# Designing a minibinder against an SdrD B-like domain

The site is a patchwork of strands, loops and a short helical turn, where greasy side chains sit among charged ones. A binder has to displace water from this surface without leaving polar groups stranded.

The target is an SdrD B-like domain-containing protein from Lentzea: MARLSAIGLALAASAVVVQPAMADEPGGVITGSAWFDDNGDGIRQPGEAPRAGYTFLIPGLYRGATTDANGNYRFEDVPAGTYVVTMVARQYETTFTKSGGDSDFDQNTLDTEKFTLAPGGQAGPYDAGFVPGRFDTAVDRVDAPRFMHVGDEVEVKVTYRNKSNMPTPLHGYATLPEGLTPLSANAPVWGIDGQRVSLSSVYQADTYIGESVTYTIKARVDGPIRRGEIVATAETLGAPDVNLDNNVKKLKVWAF

The starting design is an 87-residue minibinder: MSEIDFRKFETTEDELIERMEERGINHETNPGFDKLMKKNPDGIFSLADVIDSFVNPAYSSNPSLEEEKTKIKIVAILLDIVEERKQ

Predicted structure:
């Protein structure tokens, strides 16, 4: 049917008719656009400006396409295959708006959905709305026994949450009161400097928007604690946190 | 309109080091740099090799916050090199 086009044959795909061997398959096209989503609703309204000069990437092909003055990008001569389009790298000043309306890029994966491009086919448009980036990493809670005894081994749990509008690694530390000696932690990267335990994730997409991670610190009660505080702090990657009030949580504890 | 094929742009070890240091990136402490050099012992590598070694987020082996920040700076280096060579 239409699948016999251009391969040089009236009787091409039939085993009865010899078709010339194709050296290469025809390349396809992927298109899309970028714009500034002024109100952050994921819908392109009249008057919302195009984003010129932004570069998208097809991972695996190592090919970029940069938007023109009208905010349009185009990949040409793309081999048939299964792809996504993504941003080249995270930028803290802007990120993708919510998907599902006019924006086709996921706020967490930073990719389009996977799509299949047929030989000589077309895919898209895959459009991206952009909003200002906002970092907001929080300490949701600190958990430990309120009352401990000297000689106990206890667990201190710190729950960090990504309240940013983009995926982010979660980083922070917890300071244990005198008398509560940190021993170890289960974060991907951690360290102890006196009473301070650093806790770190190393993945860019470790924590999706609105998601949390809990790290556990193992500690030993080596002395009495009279109304001590466990102080957990969240740190922000690359820029000041827009909500400093949620960066710190404190838990009062006692040891006898 | 403008397409970039990062496989067709090359850089040298010296050029990449100079640009990394201009942006405050210590190439000696960056594990992606060692991986890149092992794959390209002649010290000449495509910008696609740089993407694969430093920037690809799907299977990042970078263990620190500073290395995540470095990926953003490396992309800026890549785009600068491409822009300069189009002139």
């Amino acid at each position: 049917m239409a699948r016999l086009s251009a391969i040089g044959l009236a009787l091409a795909a039939s085993a009865v008719v010899v078709q010339p061997a194709m050296a290469d398959e025809p390349g396809g096209v992927i298109t899309g656009s970028a714009w500034f989503d002024d109100n952050g609703d994921g819908i392109r309204q009249p008057g919302e400006a195009p984003r010129a000069g932004y570069t998208f990437l097809i991972p695996g092909l190592y090919r970029g396409a940069t938007t023109d003055a009208n905010g349009n990008y185009r990949f040409e001569d793309v081999p048939a295959g299964t792809y996504v389009v993504t941003m080249v790298a995270r930028q803290y000043e802007t990120t993708f708006t919510k998907s599902g309306g006019d924006s086709d890029f996921d706020q967490n994966t930073l990719d389009t959905e996977k799509f299949t491009l047929a030989p000589g086919g077309q895919a898209g448009p895959y459009d991206a709305g952009f909003v200002p980036g906002r970092f907001d990493t929080a300490v949701d809670r600190v958990d430990a026994p309120r009352f401990m005894h000297v000689g106990d081994e206890v667990e201190v749990k710190v729950t960090y949450r990504n309240k940013s509008n983009m995926p982010t690694p979660l980083h922070g530390y917890a300071t244990l009161p005198e008398g509560l000696t940190p021993l170890s932690a289960n974060a991907p990267v951690w360290g102890i400097d006196g009473q301070r335990v650093s806790l770190s994730s190393v993945y860019q997409a470790d924590t999706y928007i609105g998601e949390s991670v809990t790290y556990t610190i193992k500690a030993r009660v080596d002395g009495p604690i009279r109304r001590g505080e466990i102080v957990a702090t969240a740190e922000t990657l690359g820029a000041p946190d827009v909500n400093l009030d949620n960066n710190v949580k404190k838990l009062k504890v006692w040891a006898f | 309109m403008s397409e970039i094929d990062f496989r067709k742009f090359e850089t040298t070890e010296d050029e990449l080091i100079e640009r990394m240091e201009e942006r405050g990136i210590n190439h000696e402490t960056n594990p992606g740099f060692d991986k890149l050099m092992k794959k390209n012992p002649d010290g000449i590598f495509s910008l696609a090799d740089v993407i694969d070694s430093f920037v690809n987020p799907a299977y990042s082996s970078n263990p620190s916050l500073e290395e995540e920040k470095t990926k953003i700076k490396i992309v800026a280096i890549l785009l600068d090199i491409v822009e300069e060579r189009k002139q």

All structures and binding effects here are inferred by computation, not observed. Each variant mutates the running best, initially the starting design, and only improvements carry forward. Residues are the binder's unless assigned to the target.

## 1. Glu3 and Asp52

Do glutamine in place of Glu3 and threonine in place of Asp52 raise predicted affinity? Glu3 forms a salt bridge with target Arg63, and Asp52 hydrogen-bonds to target Tyr62.

Result: No, predicted affinity drops sharply. No reliable docking emerges. Both mutations remove a carboxylate from a polar contact, so either could be responsible.

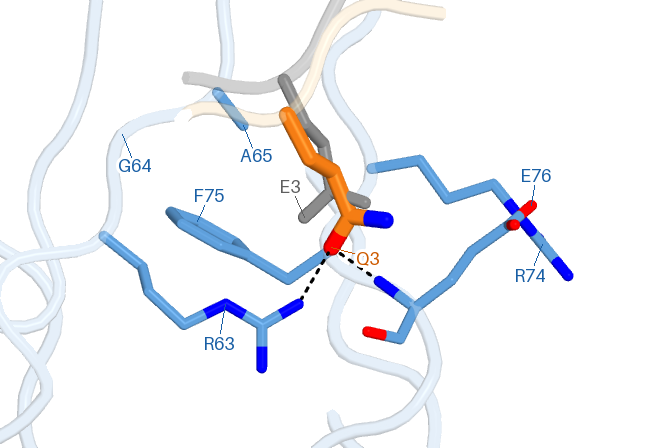
Glutamine in place of Glu3 near target Arg63, Arg74 and Glu76, with the old side chain gray, the new one orange and target residues blue. Only one of the repeated predictions is pictured each time, with dashes for its possible hydrogen bonds; only those that persist from model to model count as bonds in the text.

## 2. Ala48 and Ser60

With tyrosine in place of Ala48 and isoleucine in place of Ser60, do we lose predicted affinity? Ala48 rests against target Tyr62, while Ser60 has no lasting contact.

Result: Yes, it falls steeply. The binder finds no convincing position. Tyrosine may overfill alanine's space, though Ile60 could contribute.

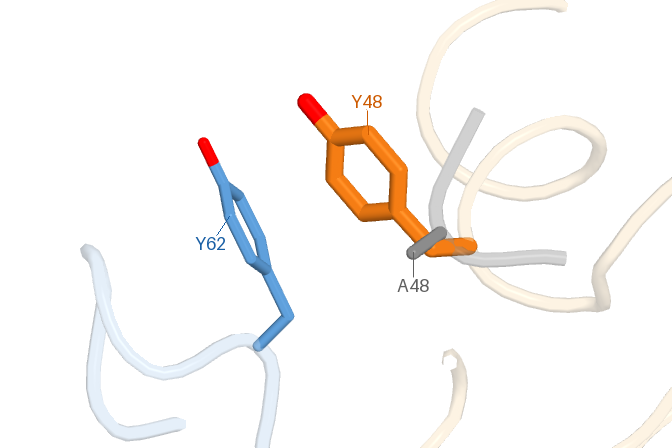
Tyrosine in place of Ala48, beside target Tyr62.

## 3. Ile4 and Ile51

Should glutamate in place of Ile4 and methionine in place of Ile51 benefit target engagement? Ile4 pairs backbone to backbone with target Gly64, and Ile51 leans on target Tyr62.

Result: No, they are predicted to be highly detrimental. Docking becomes uncertain, perhaps from charge beside the paired backbones or looser packing at position 51.

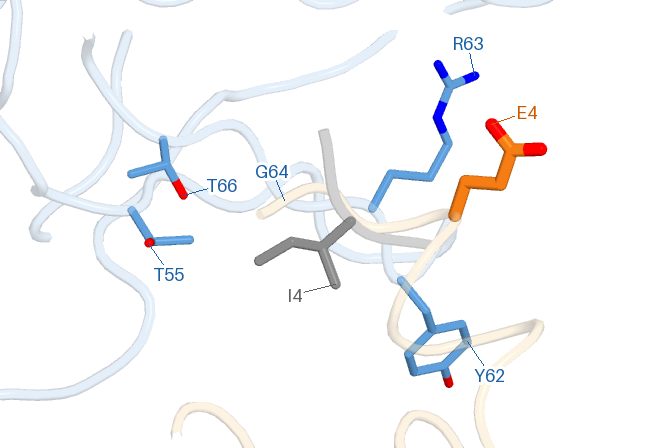
Glutamate in place of Ile4, overlaid near target Thr55, Gly64 and Thr66.

## 4. Ala48

Would asparagine in place of Ala48, the methyl group against target Tyr62, be worth keeping?

Result: No, predicted binding declines badly. This mutation alone leaves no dependable complex. Together with the tyrosine variant, it suggests room for only a small side chain.

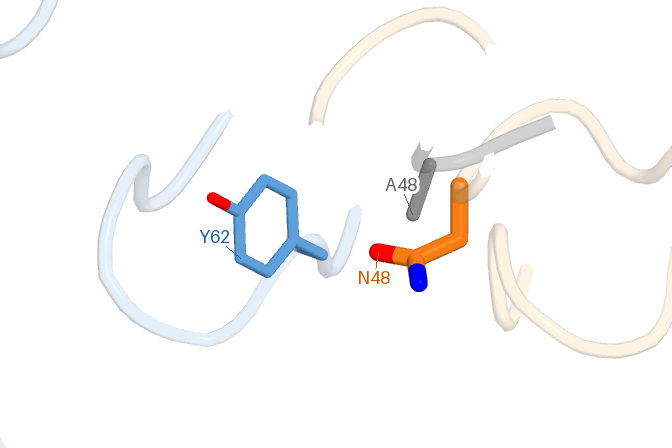
Asparagine in place of Ala48, beside target Tyr62.

## 5. Glu3 and Pro63

Do arginine in place of Glu3 and alanine in place of Pro63 improve predicted affinity? Glu3 pairs with target Arg63, and Pro63 only grazes target Val202.

Result: No, they greatly reduce it. The binder's placement is unresolved. Arg3 would plausibly repel target Arg63, and losing proline may also loosen its loop.

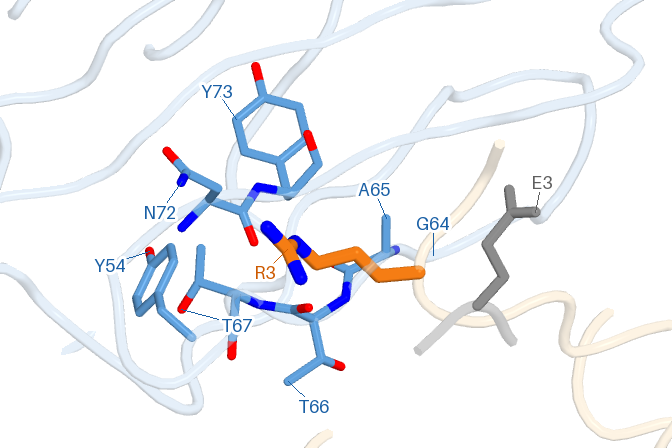
Arginine in place of Glu3, overlaid near target Tyr54, Thr66 and Tyr73.

## 6. Glu3

If we put phenylalanine in place of Glu3, do we lose predicted affinity? Besides its salt bridge, Glu3 contacts target Arg74 and Phe75 and hydrogen-bonds to the backbone of target Glu76.

Result: Yes, the predicted loss is large. No credible complex forms. All three replacements lack the carboxylate, which suggests that this group is what matters.

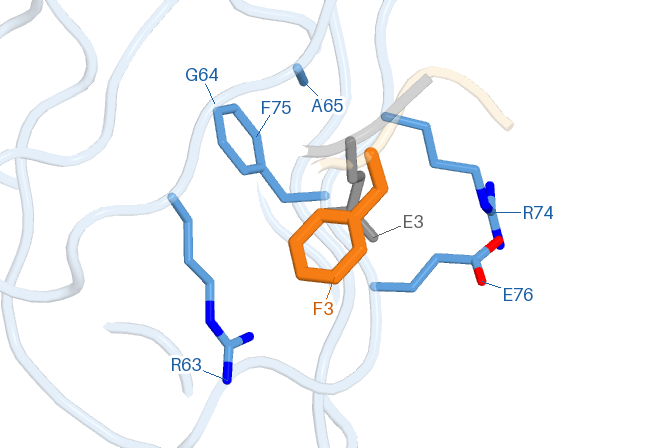
Phenylalanine in place of Glu3, near target Arg63, Arg74 and Phe75.

## 7. Glu68

Can isoleucine in place of Glu68, a helix 4 residue with no consistent target contact, be regarded as beneficial?

Result: No, it is predicted to harm binding severely. Docking is again uncertain, and the contacts do not explain why.

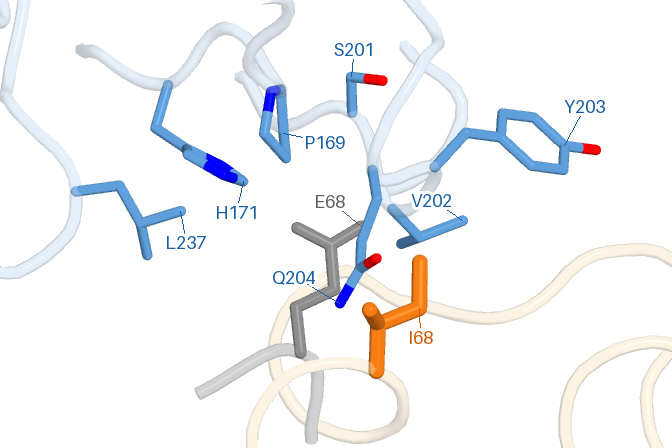
Isoleucine in place of Glu68, overlaid near target Val202, Tyr203 and Leu237.

## 8. Met1 and Asn62

Would arginine in place of Met1 and aspartate in place of Asn62 be worth adopting? Met1 lies against target Asp68, and Asn62 has no regular partner.

Result: No, predicted binding declines. Neither new residue holds a contact, even with an acid nearby for Arg1. The binder shifts, parting Leu65 from target Leu237 and Ile72 from target Tyr92, which may account for the decline.

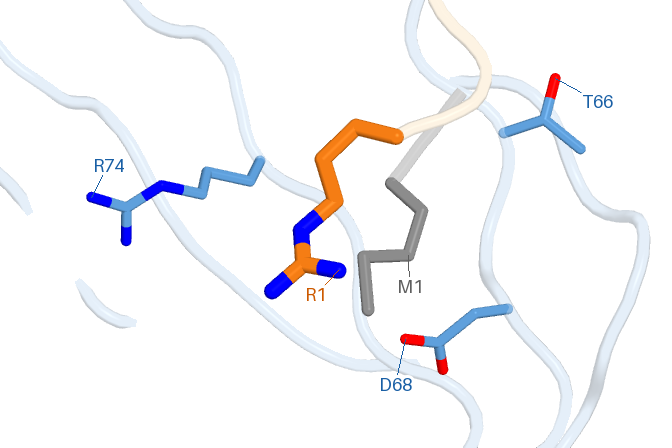
Arginine in place of Met1, near target Thr66, Asp68 and Arg74.

## 9. Phe6 and Lys71

Are glutamate in place of Phe6 and glutamate in place of Lys71 a predicted affinity gain? Phe6 contacts target Leu57 and Tyr62 and pairs with the latter's backbone. Lys71 has no stable contact.

Result: No, predicted affinity plunges. No trustworthy arrangement remains. Trading a ring for a charge on a greasy patch is a likely cause, though it is not tested alone.

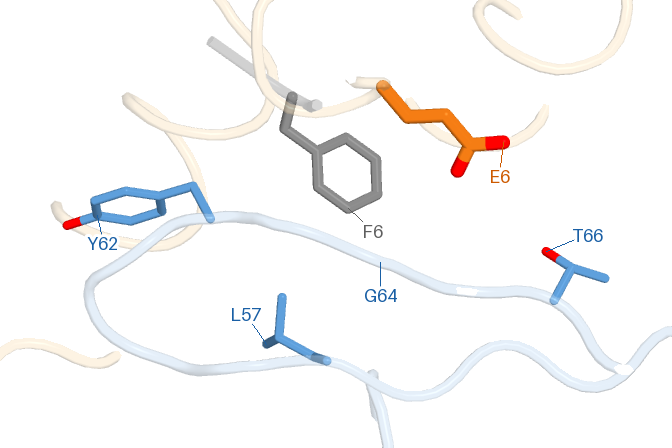
Glutamate in place of Phe6, overlaid near target Leu57 and Tyr62.

## 10. Thr70

With isoleucine in place of Thr70, which sits in helix 4 without a steady partner, do we lose predicted affinity?

Result: No, we gain a great deal, and this becomes the running best. Ile70 merely brushes target Ala205, but the binder repositions. Gly24 pairs with the backbone of target Tyr203, Asn26 rests on that residue, and Phe6 reaches target Arg63. Contacts with target Arg90, Tyr92 and Leu237 disappear. The benefit seems indirect, perhaps through how helix 4 sits.

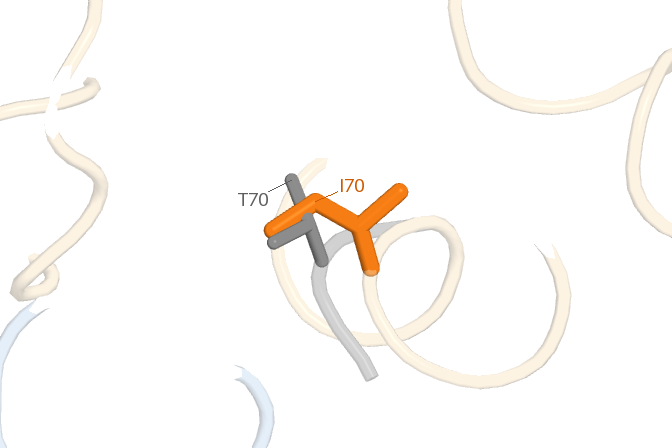
Isoleucine in place of Thr70, overlaid, with no target residue near enough to draw.

## 11. Lys73

Is asparagine in place of Lys73 likely to help engagement? In the running best, Lys73 forms a salt bridge with target Asp206.

Result: No, it is predicted to be very damaging. Asn73 holds no contact, and Asn26 leaves target Tyr203. A short, neutral amide presumably cannot replace lysine's reach and charge.

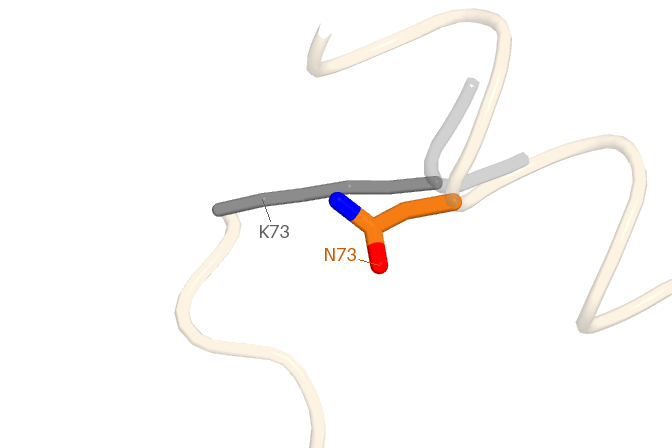
Asparagine in place of Lys73, overlaid, with no target residue within drawing range.

## 12. Asn56

Would leucine in place of Asn56, which rests on target Pro59 from helix 3, be worth keeping?

Result: No, predicted binding worsens greatly. Leu56 meets target Leu57 instead, and the binder shifts. Gly24 and Asn26 lose target Tyr203, Ile51 loses target Pro59, and Glu3 approaches the like charge of target Glu76. Leucine's branched shape may fit the original spot poorly.

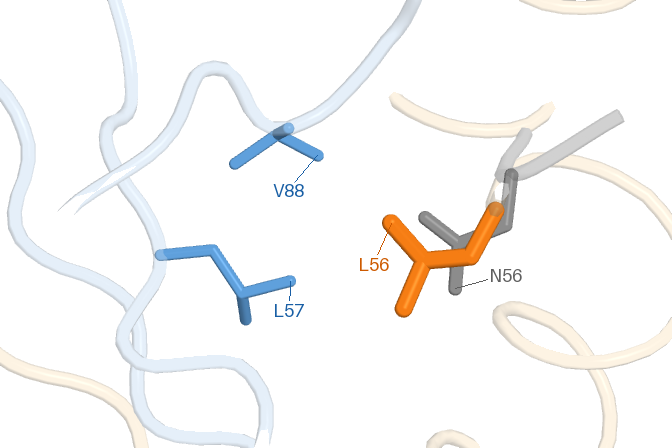
Leucine in place of Asn56, overlaid near target Leu57 and Val88.

## 13. Asn56 and Glu68

Do methionine in place of Asn56 and lysine in place of Glu68 raise predicted affinity? Asn56 contacts target Pro59, and Glu68 skims target Tyr208.

Result: Yes, predicted affinity improves, and both join the running best. Met56 covers target Pro59 and Gly60, while Lys68 still only skims target Tyr208. Flexible methionine may fit where leucine does not, or the charge reversal may suit nearby target acids. Neither is isolated.

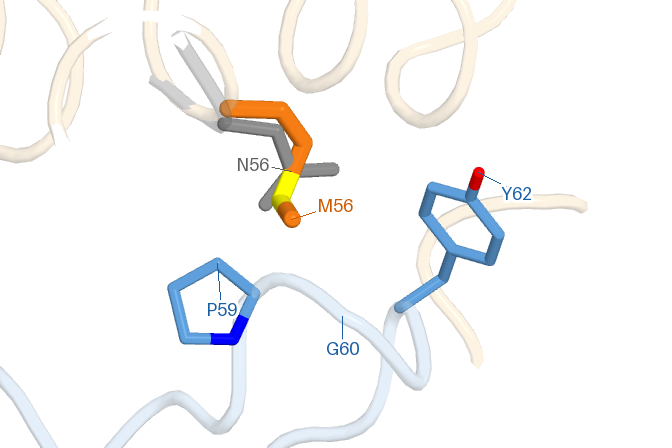
Methionine in place of Asn56, near target Pro59, Gly60 and Tyr62.

## 14. Ile44 and Met56

If we put proline in place of Ile44 and alanine in place of Met56, do we lose predicted affinity? Ile44 has no settled target contact, and Met56 covers target Pro59 and Gly60.

Result: No, predicted affinity is roughly kept. Neither new residue engages the target, though Ile70 settles against target Ala205. Methionine's packing appears dispensable here, but without a gain the running best stands.

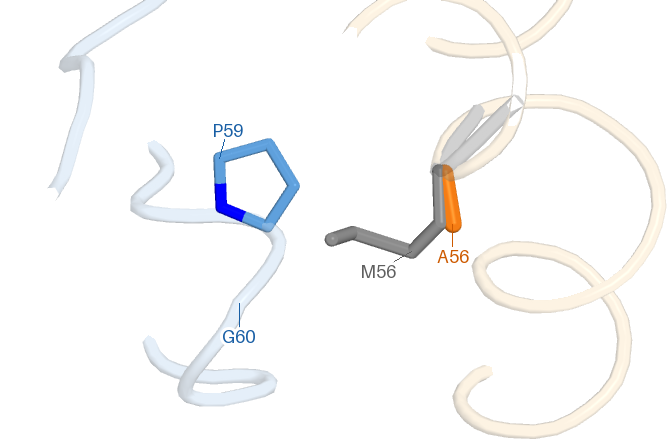
Alanine in place of Met56, near target Pro59 and Gly60.

## 15. Ile4

Can glutamine in place of Ile4 be considered beneficial? Ile4 lies against target Thr55 and Gly64 and pairs with the latter's backbone.

Result: No, it is predicted to be largely inconsequential. Gln4 keeps the backbone bond and exchanges packing for a hydrogen bond to target Thr66, apparently an even trade. The earlier glutamate variant differed in both charge and a second mutation.

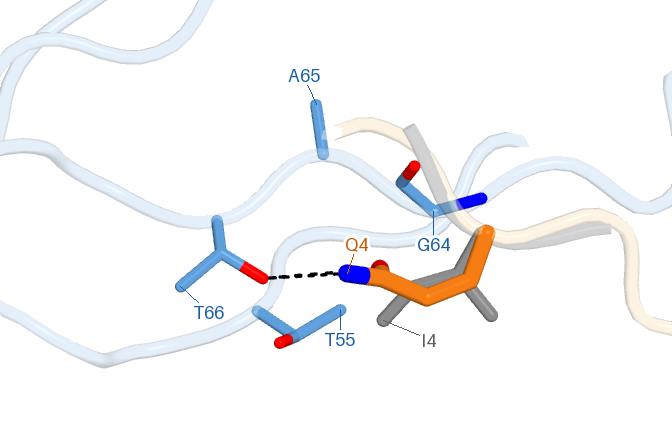
Glutamine in place of Ile4, near target Thr55, Gly64 and Thr66.

## 16. Lys73 and Ala76

Would arginine in place of Lys73 and methionine in place of Ala76 be worth adopting? Lys73 bonds to target Asp206 and the backbone of target Gln204, while Ala76 sits against target Val88.

Result: No, predicted binding declines. Arg73 keeps the salt bridge but moves its backbone contact to target Val202. Met76 adds target Gln91 and Ile72 gains target Val88, yet Val75 loses target Thr86, and Leu79 loses target Met87 and Val88. Extra bulk from either mutation may unseat helix 4.

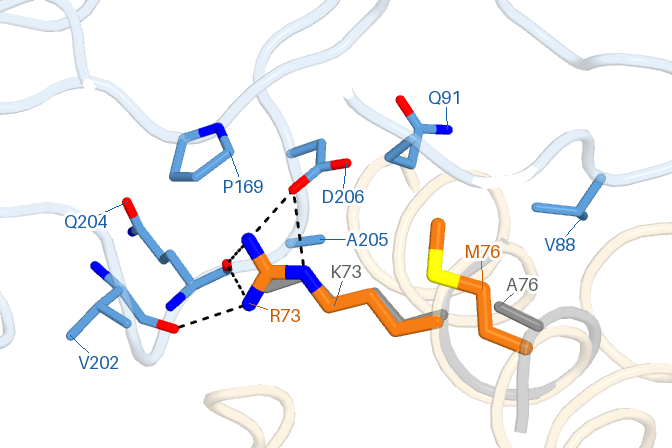
Arginine in place of Lys73 and methionine in place of Ala76, near target Val88, Gln91, Val202 and Asp206.

## What this target wants

The best design overall is variant 13, carrying Met56, Lys68 and Ile70: MSEIDFRKFETTEDELIERMEERGINHETNPGFDKLMKKNPDGIFSLADVIDSFVMPAYSSNPSLEEKKIKIKIVAILLDIVEERKQ

Its modelled interface is confident, and it is predicted to bind far better than the start.

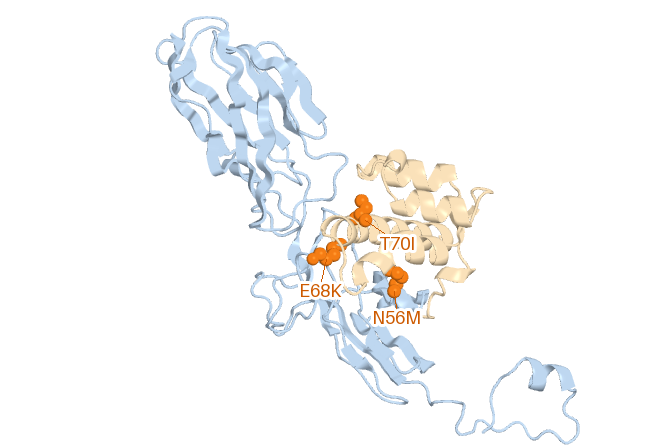
The final complex, with the target pale blue, the binder pale orange and side chains changed from the start as orange spheres.

The predictions favor an N-terminal segment that pairs with the target's backbone through positions 4 and 6, with glutamate at 3 facing target Arg63. Position 4 accepts isoleucine or glutamine. Target Tyr62 is best left surrounded by aromatic Phe6, small Ala48, nonpolar Ile51 and hydrogen-bonding Asp52, although only position 48 among these is tested alone.

In helix 4, the predictions favor isoleucine at 70 and lysine at 73, reaching target Asp206. Val75, Ala76 and Leu79 supply nonpolar packing around target Val88, while Lys69 and Lys71 pair with target Glu211 and Asp111.

They argue against removing the acid at 3, enlarging Ala48, or placing leucine at 56, isoleucine at 68 or asparagine at 73. Enlarging 73 and 76 together also looks unfavorable.